The target is the ribonuclease P protein component from Propionibacteriaceae.

Target sequence: MHVRRPDTQNPPEATRVGFVVSKKVGNAVTRNRVKRRLRHIVATLEAPFPTDVVVRALPSAAVAGPELRDDVAGAWRRAFSKAA

Starting minibinder sequence: QLLIFIIILDKSKNAIYILFGEEVIEIESDKPFSEFSKEDYKKILKKGVKRYKELRAKGGKEAKEYNEQIDEFEKDIDEDFDVEFEFEGEEEEQ

Computed backbone of the complex, before any changes:
């Protein structure tokens, strides 16, 4: 029998971001590159409140050029604006 | 062209917000995200797709540009994938 642990109820003081990149995005090298690009972009963004965020890349992200940053930043802000 | 989906979890309300293109779908969760298994994540995404499709059917909106992407996304929910959570601004030293 496992009793409840207090740390499972500790609200995080910081936002956590998860990245989901399906096999349809490409091979492992491509998927890792997409994850790294997303991590770097998200690191420059701020969440208005502590929460968990999941970012899922669609296959087009694998071939995105410089527009990826603006697309991610815009979607991030739109999602948080709606979550209020 | 849609490049990403963003899913935001509001832990204070146990609500999940899923962004499909320009639509945000709110789904109440029975437990905080910190208690989600991979299966819980898949289930909540499927609820989001169902709610999105229901909203489109009731609203009469012409959302064809996202329907194909949503169908592909729905097929991908059950696929094996990696989910990595990282704290903002602390663990990105690689």
């Amino acid at each position: 029998m496992h009793v409840r642990r207090p740390d499972t109820q500790n609200p995080p003081e910081a936002t956590r971001v998860g990245f989901v990149v399906s096999k349809k995005v490409g091979n492992a090298v491509t998927r890792n590159r997409v994850k790294r690009r997303l991590r770097h972009i998200v690191a420059t963004l701020e969440a208005p409140f502590p929460t968990d965020v999941v970012v899922r890349a669609l296959p087009s992200a694998a071939v995105a050029g410089p527009e990826l940053r603006d697309d991610v930043a815009g979607a991030w802000r739109r999602a948080f604006s709606k979550a209020a | 062209q849609l490049l990403i989906f963003i899913i935001i979890l509001d832990k204070s309300k146990n609500a999940i917000y899923i962004l499909f293109g320009e639509e945000v779908i709110e789904i109440e969760s029975d437990k905080p995200f910190s208690e989600f298994s991979k299966e819980d994540y898949k289930k909540i995404l499927k609820k989001g797709v169902k709610r999105y499709k229901e909203l489109r059917a009731k609203g009469g909106k012409e959302a064809k540009e996202y329907n194909e992407q949503i169908d592909e996304f729905e097929k991908d929910i059950d696929e094996d994938f990696d989910v990595e959570f990282e704290f903002e601004g602390e663990e990105e030293e690689q």

All structures here are computed rather than measured, and so is the effect of each substitution.

## Round 1: I6Y

With I6Y, in its first strand, the binder is predicted to bind worse, so the starting design remains the incumbent. Isoleucine lies against A75, W76 and A79 of a target helix. Tyrosine instead meets target strand residues V54 and R56, and binder L3 loses its backbone hydrogen bond to target L58. The ring is probably too bulky for the space beside the helix.

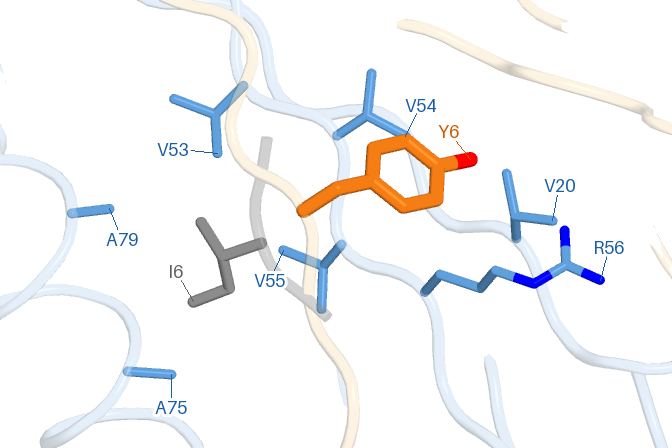
I6Y, with the old side chain in gray, the new one in orange, and target residues including V54, R56, A75 and A79 in blue. These views use one predicted model apiece and draw its polar contacts as dashes; some don't hold up in repeat predictions, and the text doesn't count them.

## Round 2: K11R, E72M and F73L

Together, K11R, E72M and F73L leave predicted binding about the same, and they are not kept. Binder loop position 11 gives up its salt bridge to target D52. In the binder's second helix, position 72 trades a salt bridge with target K24 for contact with target P59, while leucine at 73 still rests on target R56. These salt bridges appear dispensable in this combination.

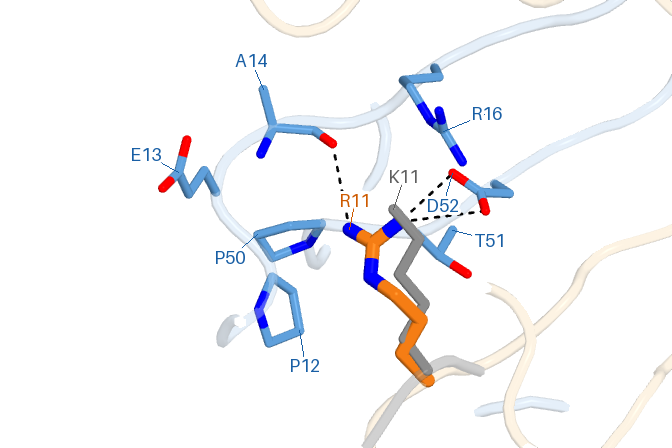
K11R near target R16, T51 and D52.

## Round 3: F5N and I6G

The first-strand substitutions F5N and I6G make little difference to predicted binding, and the incumbent stands. Asparagine preserves the backbone hydrogen bond to target R56, while glycine gives up the contacts with the target helix. Since this design tolerates having no side chain at position 6, tyrosine's earlier cost more likely comes from crowding than from losing isoleucine.

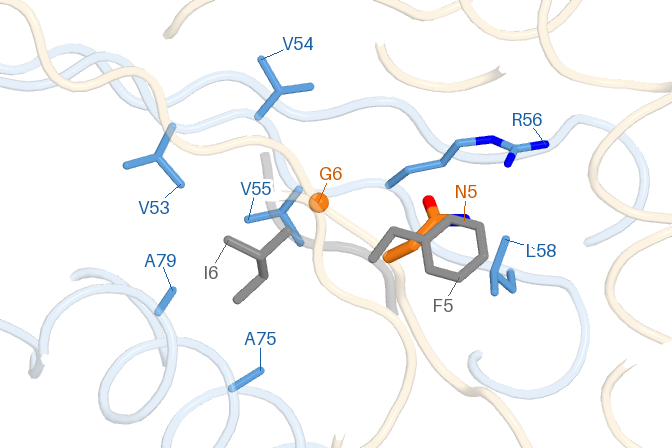
F5N and I6G with target V54, R56, L58, A75 and A79.

## Round 4: I7G, F33R and F85L

The design carrying I7G, F33R and F85L is predicted to bind worse. Arginine at binder loop position 33 gains a salt bridge to target D52 but also approaches the positive charge of target R16. Glycine at 7 loses the backbone hydrogen bond to target V54, leucine at 85 no longer reaches that valine, and the binder shifts. Any of these substitutions could be responsible.

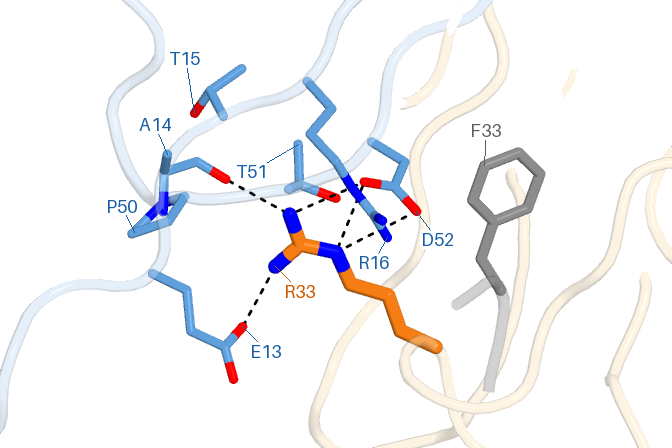
F33R beside target A14, R16, T51 and D52.

## Round 5: I7F, Y17L and S34G

Combining I7F, Y17L and S34G worsens predicted binding. Phenylalanine keeps the backbone bond to target V54 and lies against target V54 and R56. Leucine, in the binder's second strand, meets target K82 and A83, while binder loop position 34 has no consistent contact before or after. These contacts offer no clear explanation.

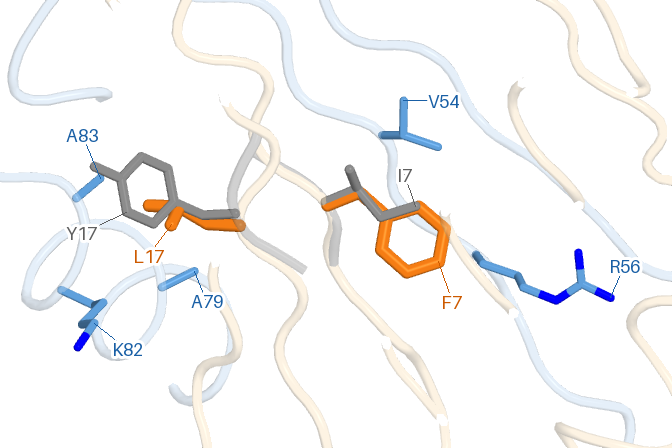
I7F and Y17L with target V54, R56, K82 and A83.

## Round 6: D10H

D10H, at the end of the binder's first strand, is predicted to bind better and becomes the incumbent. Aspartate only grazes target T51, whereas histidine settles against target F49 and A83. Binder K13 also gains a hydrogen bond to the backbone of target A84. A largely neutral ring plausibly suits this nonpolar patch better than a carboxylate, which is costly to remove from water.

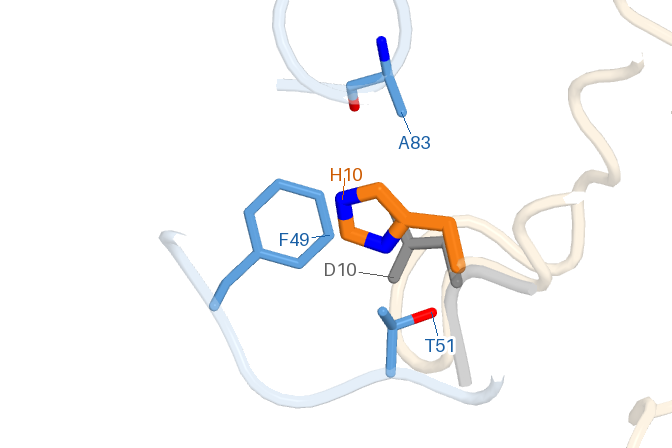
D10H beside target F49, T51 and A83.

## Round 7: I7L

Adding I7L gives a design that is predicted to bind worse. In the incumbent, isoleucine both pairs with the backbone of target V54 and nestles against that residue; leucine keeps only the hydrogen bond. Isoleucine branches next to the backbone, a shape that favors strands. Glycine and phenylalanine also lack that branch, so the same inference fits their rounds, although neither was tested alone.

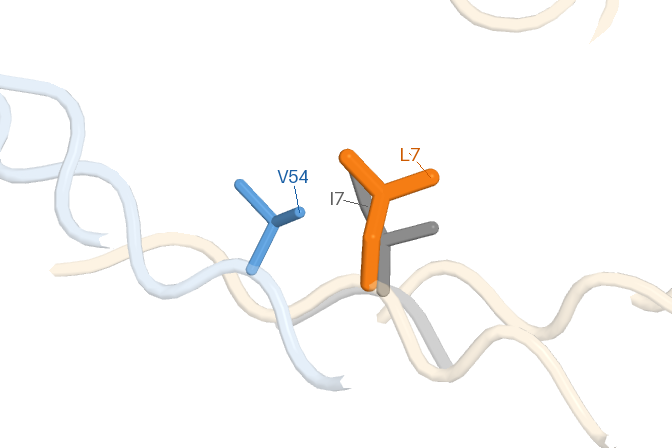
I7L next to target V54.

## Round 8: L9S and H10F

With L9S and H10F, predicted binding is worse. Phenylalanine covers more of the target than histidine, reaching F49, T51, F80 and A83. Serine keeps the backbone pairing with target D52 but loses leucine's packing there and the hydrogen bond to target T51. The loss at binder position 9 may outweigh any gain at 10, or the larger ring may itself disturb the strand.

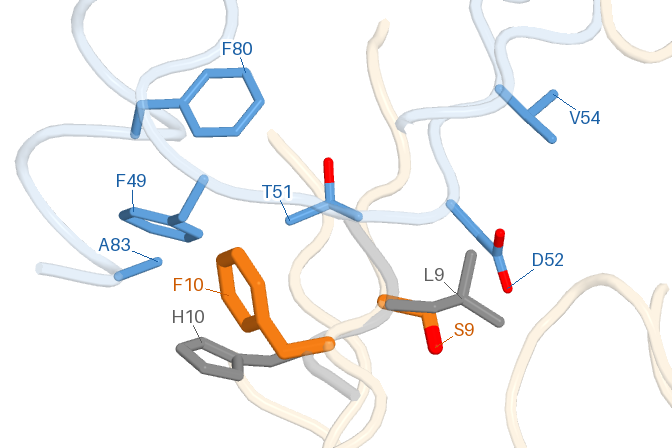
H10F and L9S with target F49, T51, D52, F80 and A83.

## Round 9: L3I and K13Y

The loop substitutions L3I and K13Y yield a variant predicted to bind worse. Leucine pairs its backbone with target L58 and fits among target S60, A64, L68 and D71, while isoleucine merely brushes the surface. Tyrosine exchanges lysine's hydrogen bonds to the target backbone at A83 and A84 for contact with target Q9. The binder moves, perhaps because anchors near both ends of its first strand loosen together.

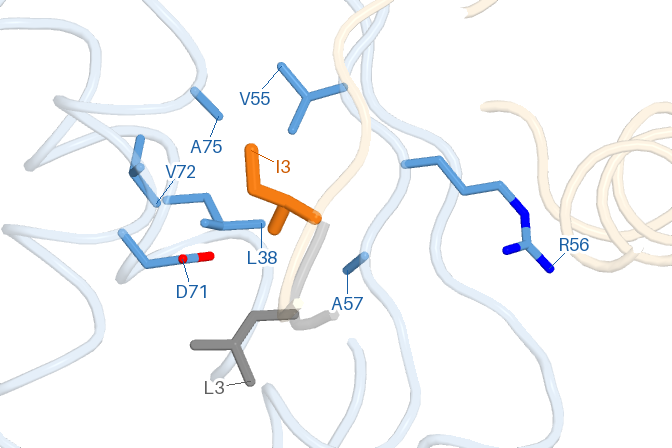
L3I near target R56, A57, D71 and V72.

## Round 10: E72Q

E72Q, in the binder's second helix, is predicted to bind worse. Glutamine still touches target K24 but, being neutral, cannot form glutamate's salt bridge. Lost attraction may contribute, yet round 2 removes the same bridge without a net cost, so its value may depend on the surrounding sequence.

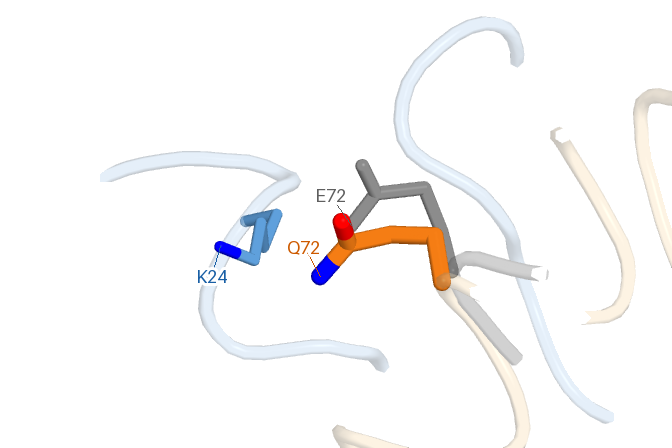
E72Q beside target K24.

## Round 11: L3F, F5M and E84D

The combination of L3F, F5M and E84D is predicted to bind better, and all three join D10H in the incumbent. Phenylalanine at binder position 3 retains leucine's contacts and extends them to target E67. Methionine keeps the backbone bond to target R56 but lets go of target L58, and the shorter aspartate loses a salt bridge to target R31. The ring's broader coverage is a plausible source of the gain, though no variant isolates it.

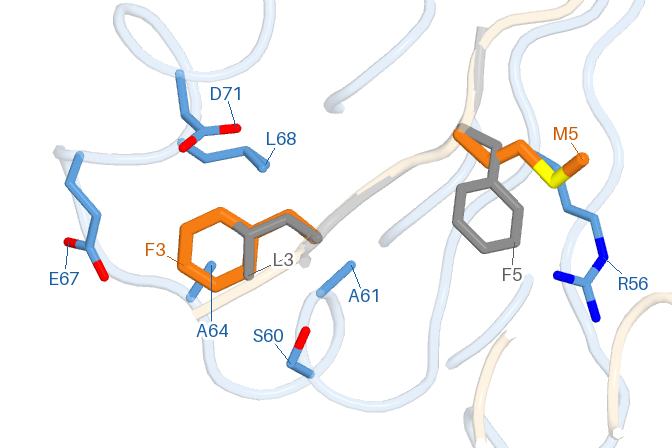
L3F and F5M with target R56, S60, A64, E67, L68 and D71.

## Round 12: F73Q and F85Y

Introducing F73Q and F85Y makes predicted binding worse. Glutamine only skims target R56, where phenylalanine had packed. At binder loop position 85, phenylalanine lies across target R16, V17, G18, D52 and V54, whereas tyrosine meets V20 instead. Both substitutions add polarity where a nonpolar ring lay against the target, and either may carry the cost.

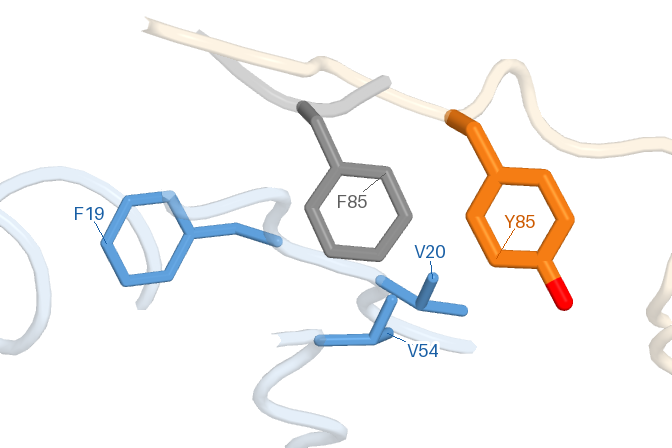
F85Y near target F19, V20 and V54, with the old binder superimposed on the new pose.

## Round 13: F87Y

F87Y is predicted to bind about as well as the incumbent and is not adopted. Either ring at this binder loop position rests on target R16. Elsewhere, binder Y41 gains hydrogen bonds to target R16 and D52, while binder K11 loses its salt bridge to the latter. The hydroxyl seems to be tolerated without a net benefit.

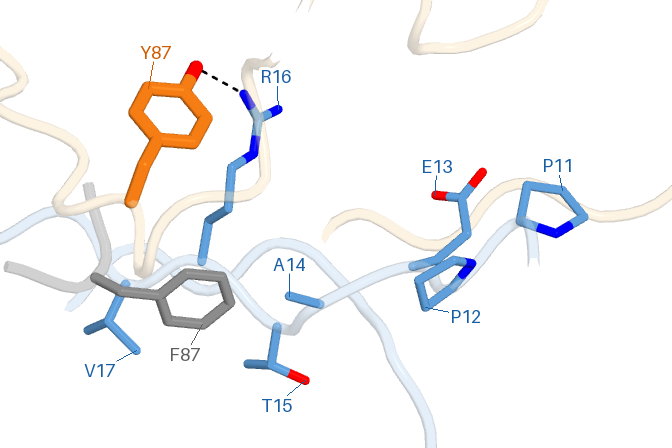
F87Y alongside target P11 through V17, including R16.

## Round 14: L2N and K11Y

With the loop substitutions L2N and K11Y, the design is predicted to bind better, and both are carried forward. Asparagine keeps the backbone hydrogen bond to target S60 but loses contact with target L58. Tyrosine replaces lysine's salt bridge to target D52 with a hydrogen bond and lies along target loop residues N10, P11 and P12. It also removes a positive charge near target R16, which arginine in round 2 would not do. These changes could explain the gain, although L2N may share the credit.

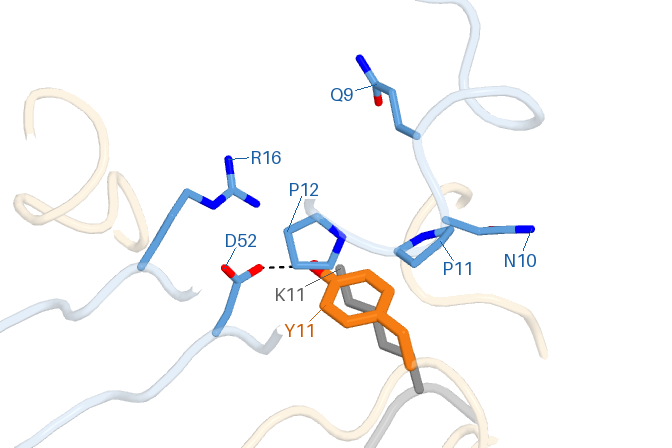
K11Y with target N10, P11, P12, R16 and D52.

## Round 15: Y17F

Y17F, in the binder's second strand, is predicted to bind worse. Tyrosine lies against target K82 and A83, but phenylalanine makes no lasting contact. The binder shifts, and its H10 and K13 lose their interactions with target A83. The hydroxyl seems to help seat this region, although no hydrogen bond from it to the target explains why.

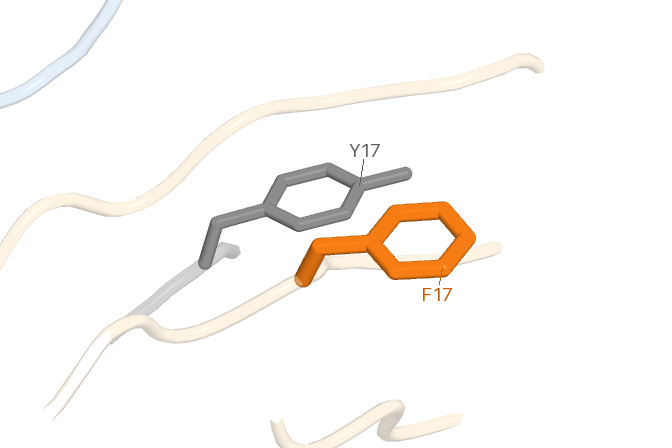
Y17F, with the old binder superimposed on the new pose and no target residue near enough to draw.

## Round 16: I8T and F81V

Pairing I8T with F81V worsens predicted binding. Isoleucine in the binder's first strand contacts target helix residues A79, F80 and A83; the more polar threonine meets target T51 and V53 instead. Phenylalanine in the binder's second helix spans target V20, V54 and R56, whereas valine reaches only S22. The binder changes position, probably because the smaller side chains fill these largely nonpolar sites poorly.

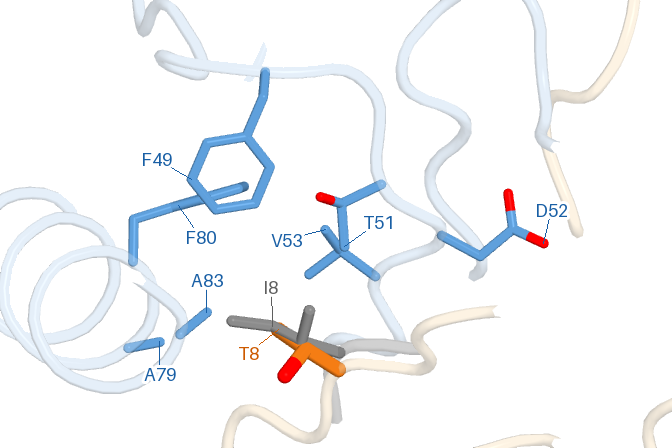
I8T among target T51, V53, A79, F80 and A83.

## Round 17: E35D, F73W and E92Q

The variant with E35D, F73W and E92Q is predicted to bind far worse. Binder loop positions 35 and 92 have no persistent target contact in either design. Tryptophan at 73 meets target L58 instead of R56, and the binder slips so that its I4, rather than F3, pairs with the backbone of target L58. The larger ring may push the strand out of register, though the other substitutions cannot be excluded.

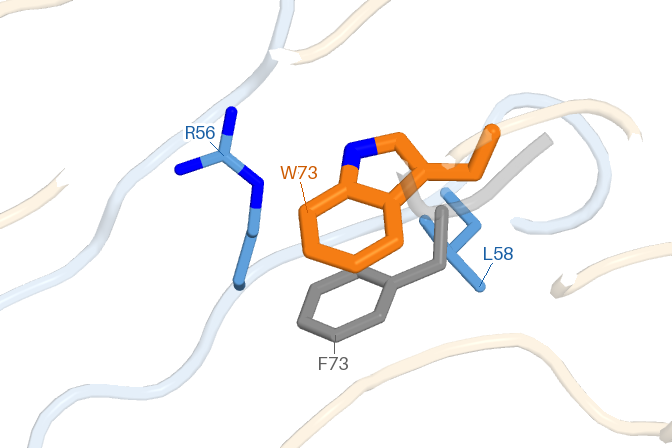
F73W near target R56 and L58, with the old binder superimposed on the new pose.

## Round 18: S12E

S12E, in the loop after the binder's first strand, is predicted to bind worse. Serine has no regular target contact, and glutamate only grazes target Q9. However, binder L9 loses its packing against target D52, and binder Y11 loses contact with target P11. The longer, charged side chain may unsettle the loop that positions these neighbors.

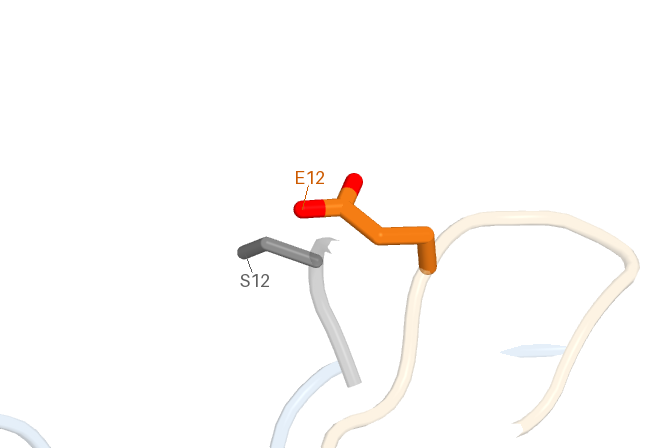
S12E, with no target residue near enough to draw.

## The final design

The best design comes from round 14 and carries L2N, L3F, F5M, D10H, K11Y and E84D. It is predicted to bind far better than the starting design, and its interface is modelled with confidence.

Final sequence: QNFIMIIILHYSKNAIYILFGEEVIEIESDKPFSEFSKEDYKKILKKGVKRYKELRAKGGKEAKEYNEQIDEFEKDIDEDFDVDFEFEGEEEEQ

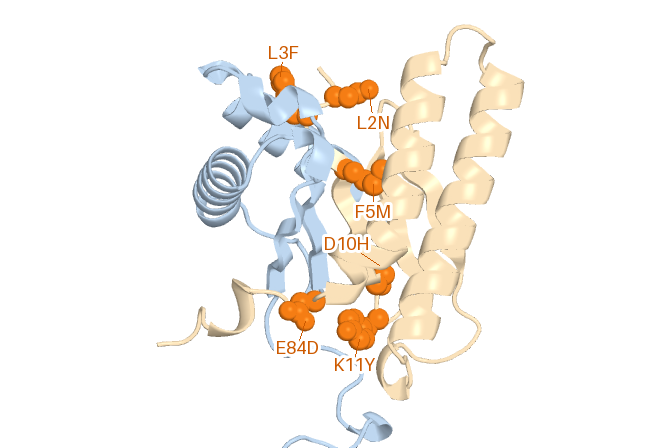
The final complex, with the target in pale blue, the binder in pale orange, and side chains that differ from the start as orange spheres.

## What this target wants from a binder

The predictions favor an extended segment whose backbone, at binder positions 3, 5, 7 and 9, pairs with target L58, R56, V54 and D52, respectively. Isoleucine is preferred at binder position 7, and nonpolar side chains appear useful at 8 and 9. Position 5 accepts varied side chains, consistent with a role played mainly by its backbone.

Rings are favored at both ends of this segment. Histidine at binder position 10, against target F49 and A83, has the most direct support, while phenylalanine at 3 and tyrosine at 11 each belong to a favorable combination. Elsewhere in the binder, the predictions favor tyrosine at 17 beside target K82 and A83, and glutamate over glutamine at 72. Less directly, they support phenylalanine or leucine at 73 against target R56, and phenylalanine at 81 and 85 over target V54.

The predictions argue against a bulky ring at binder position 6 and glutamate at 12. Combinations that add polarity to the nonpolar contacts or displace the strand pairing also tend to fare poorly. Even substitutions as conservative as I7L and Y17F weaken predicted binding, so each side chain must suit its site in both shape and chemistry.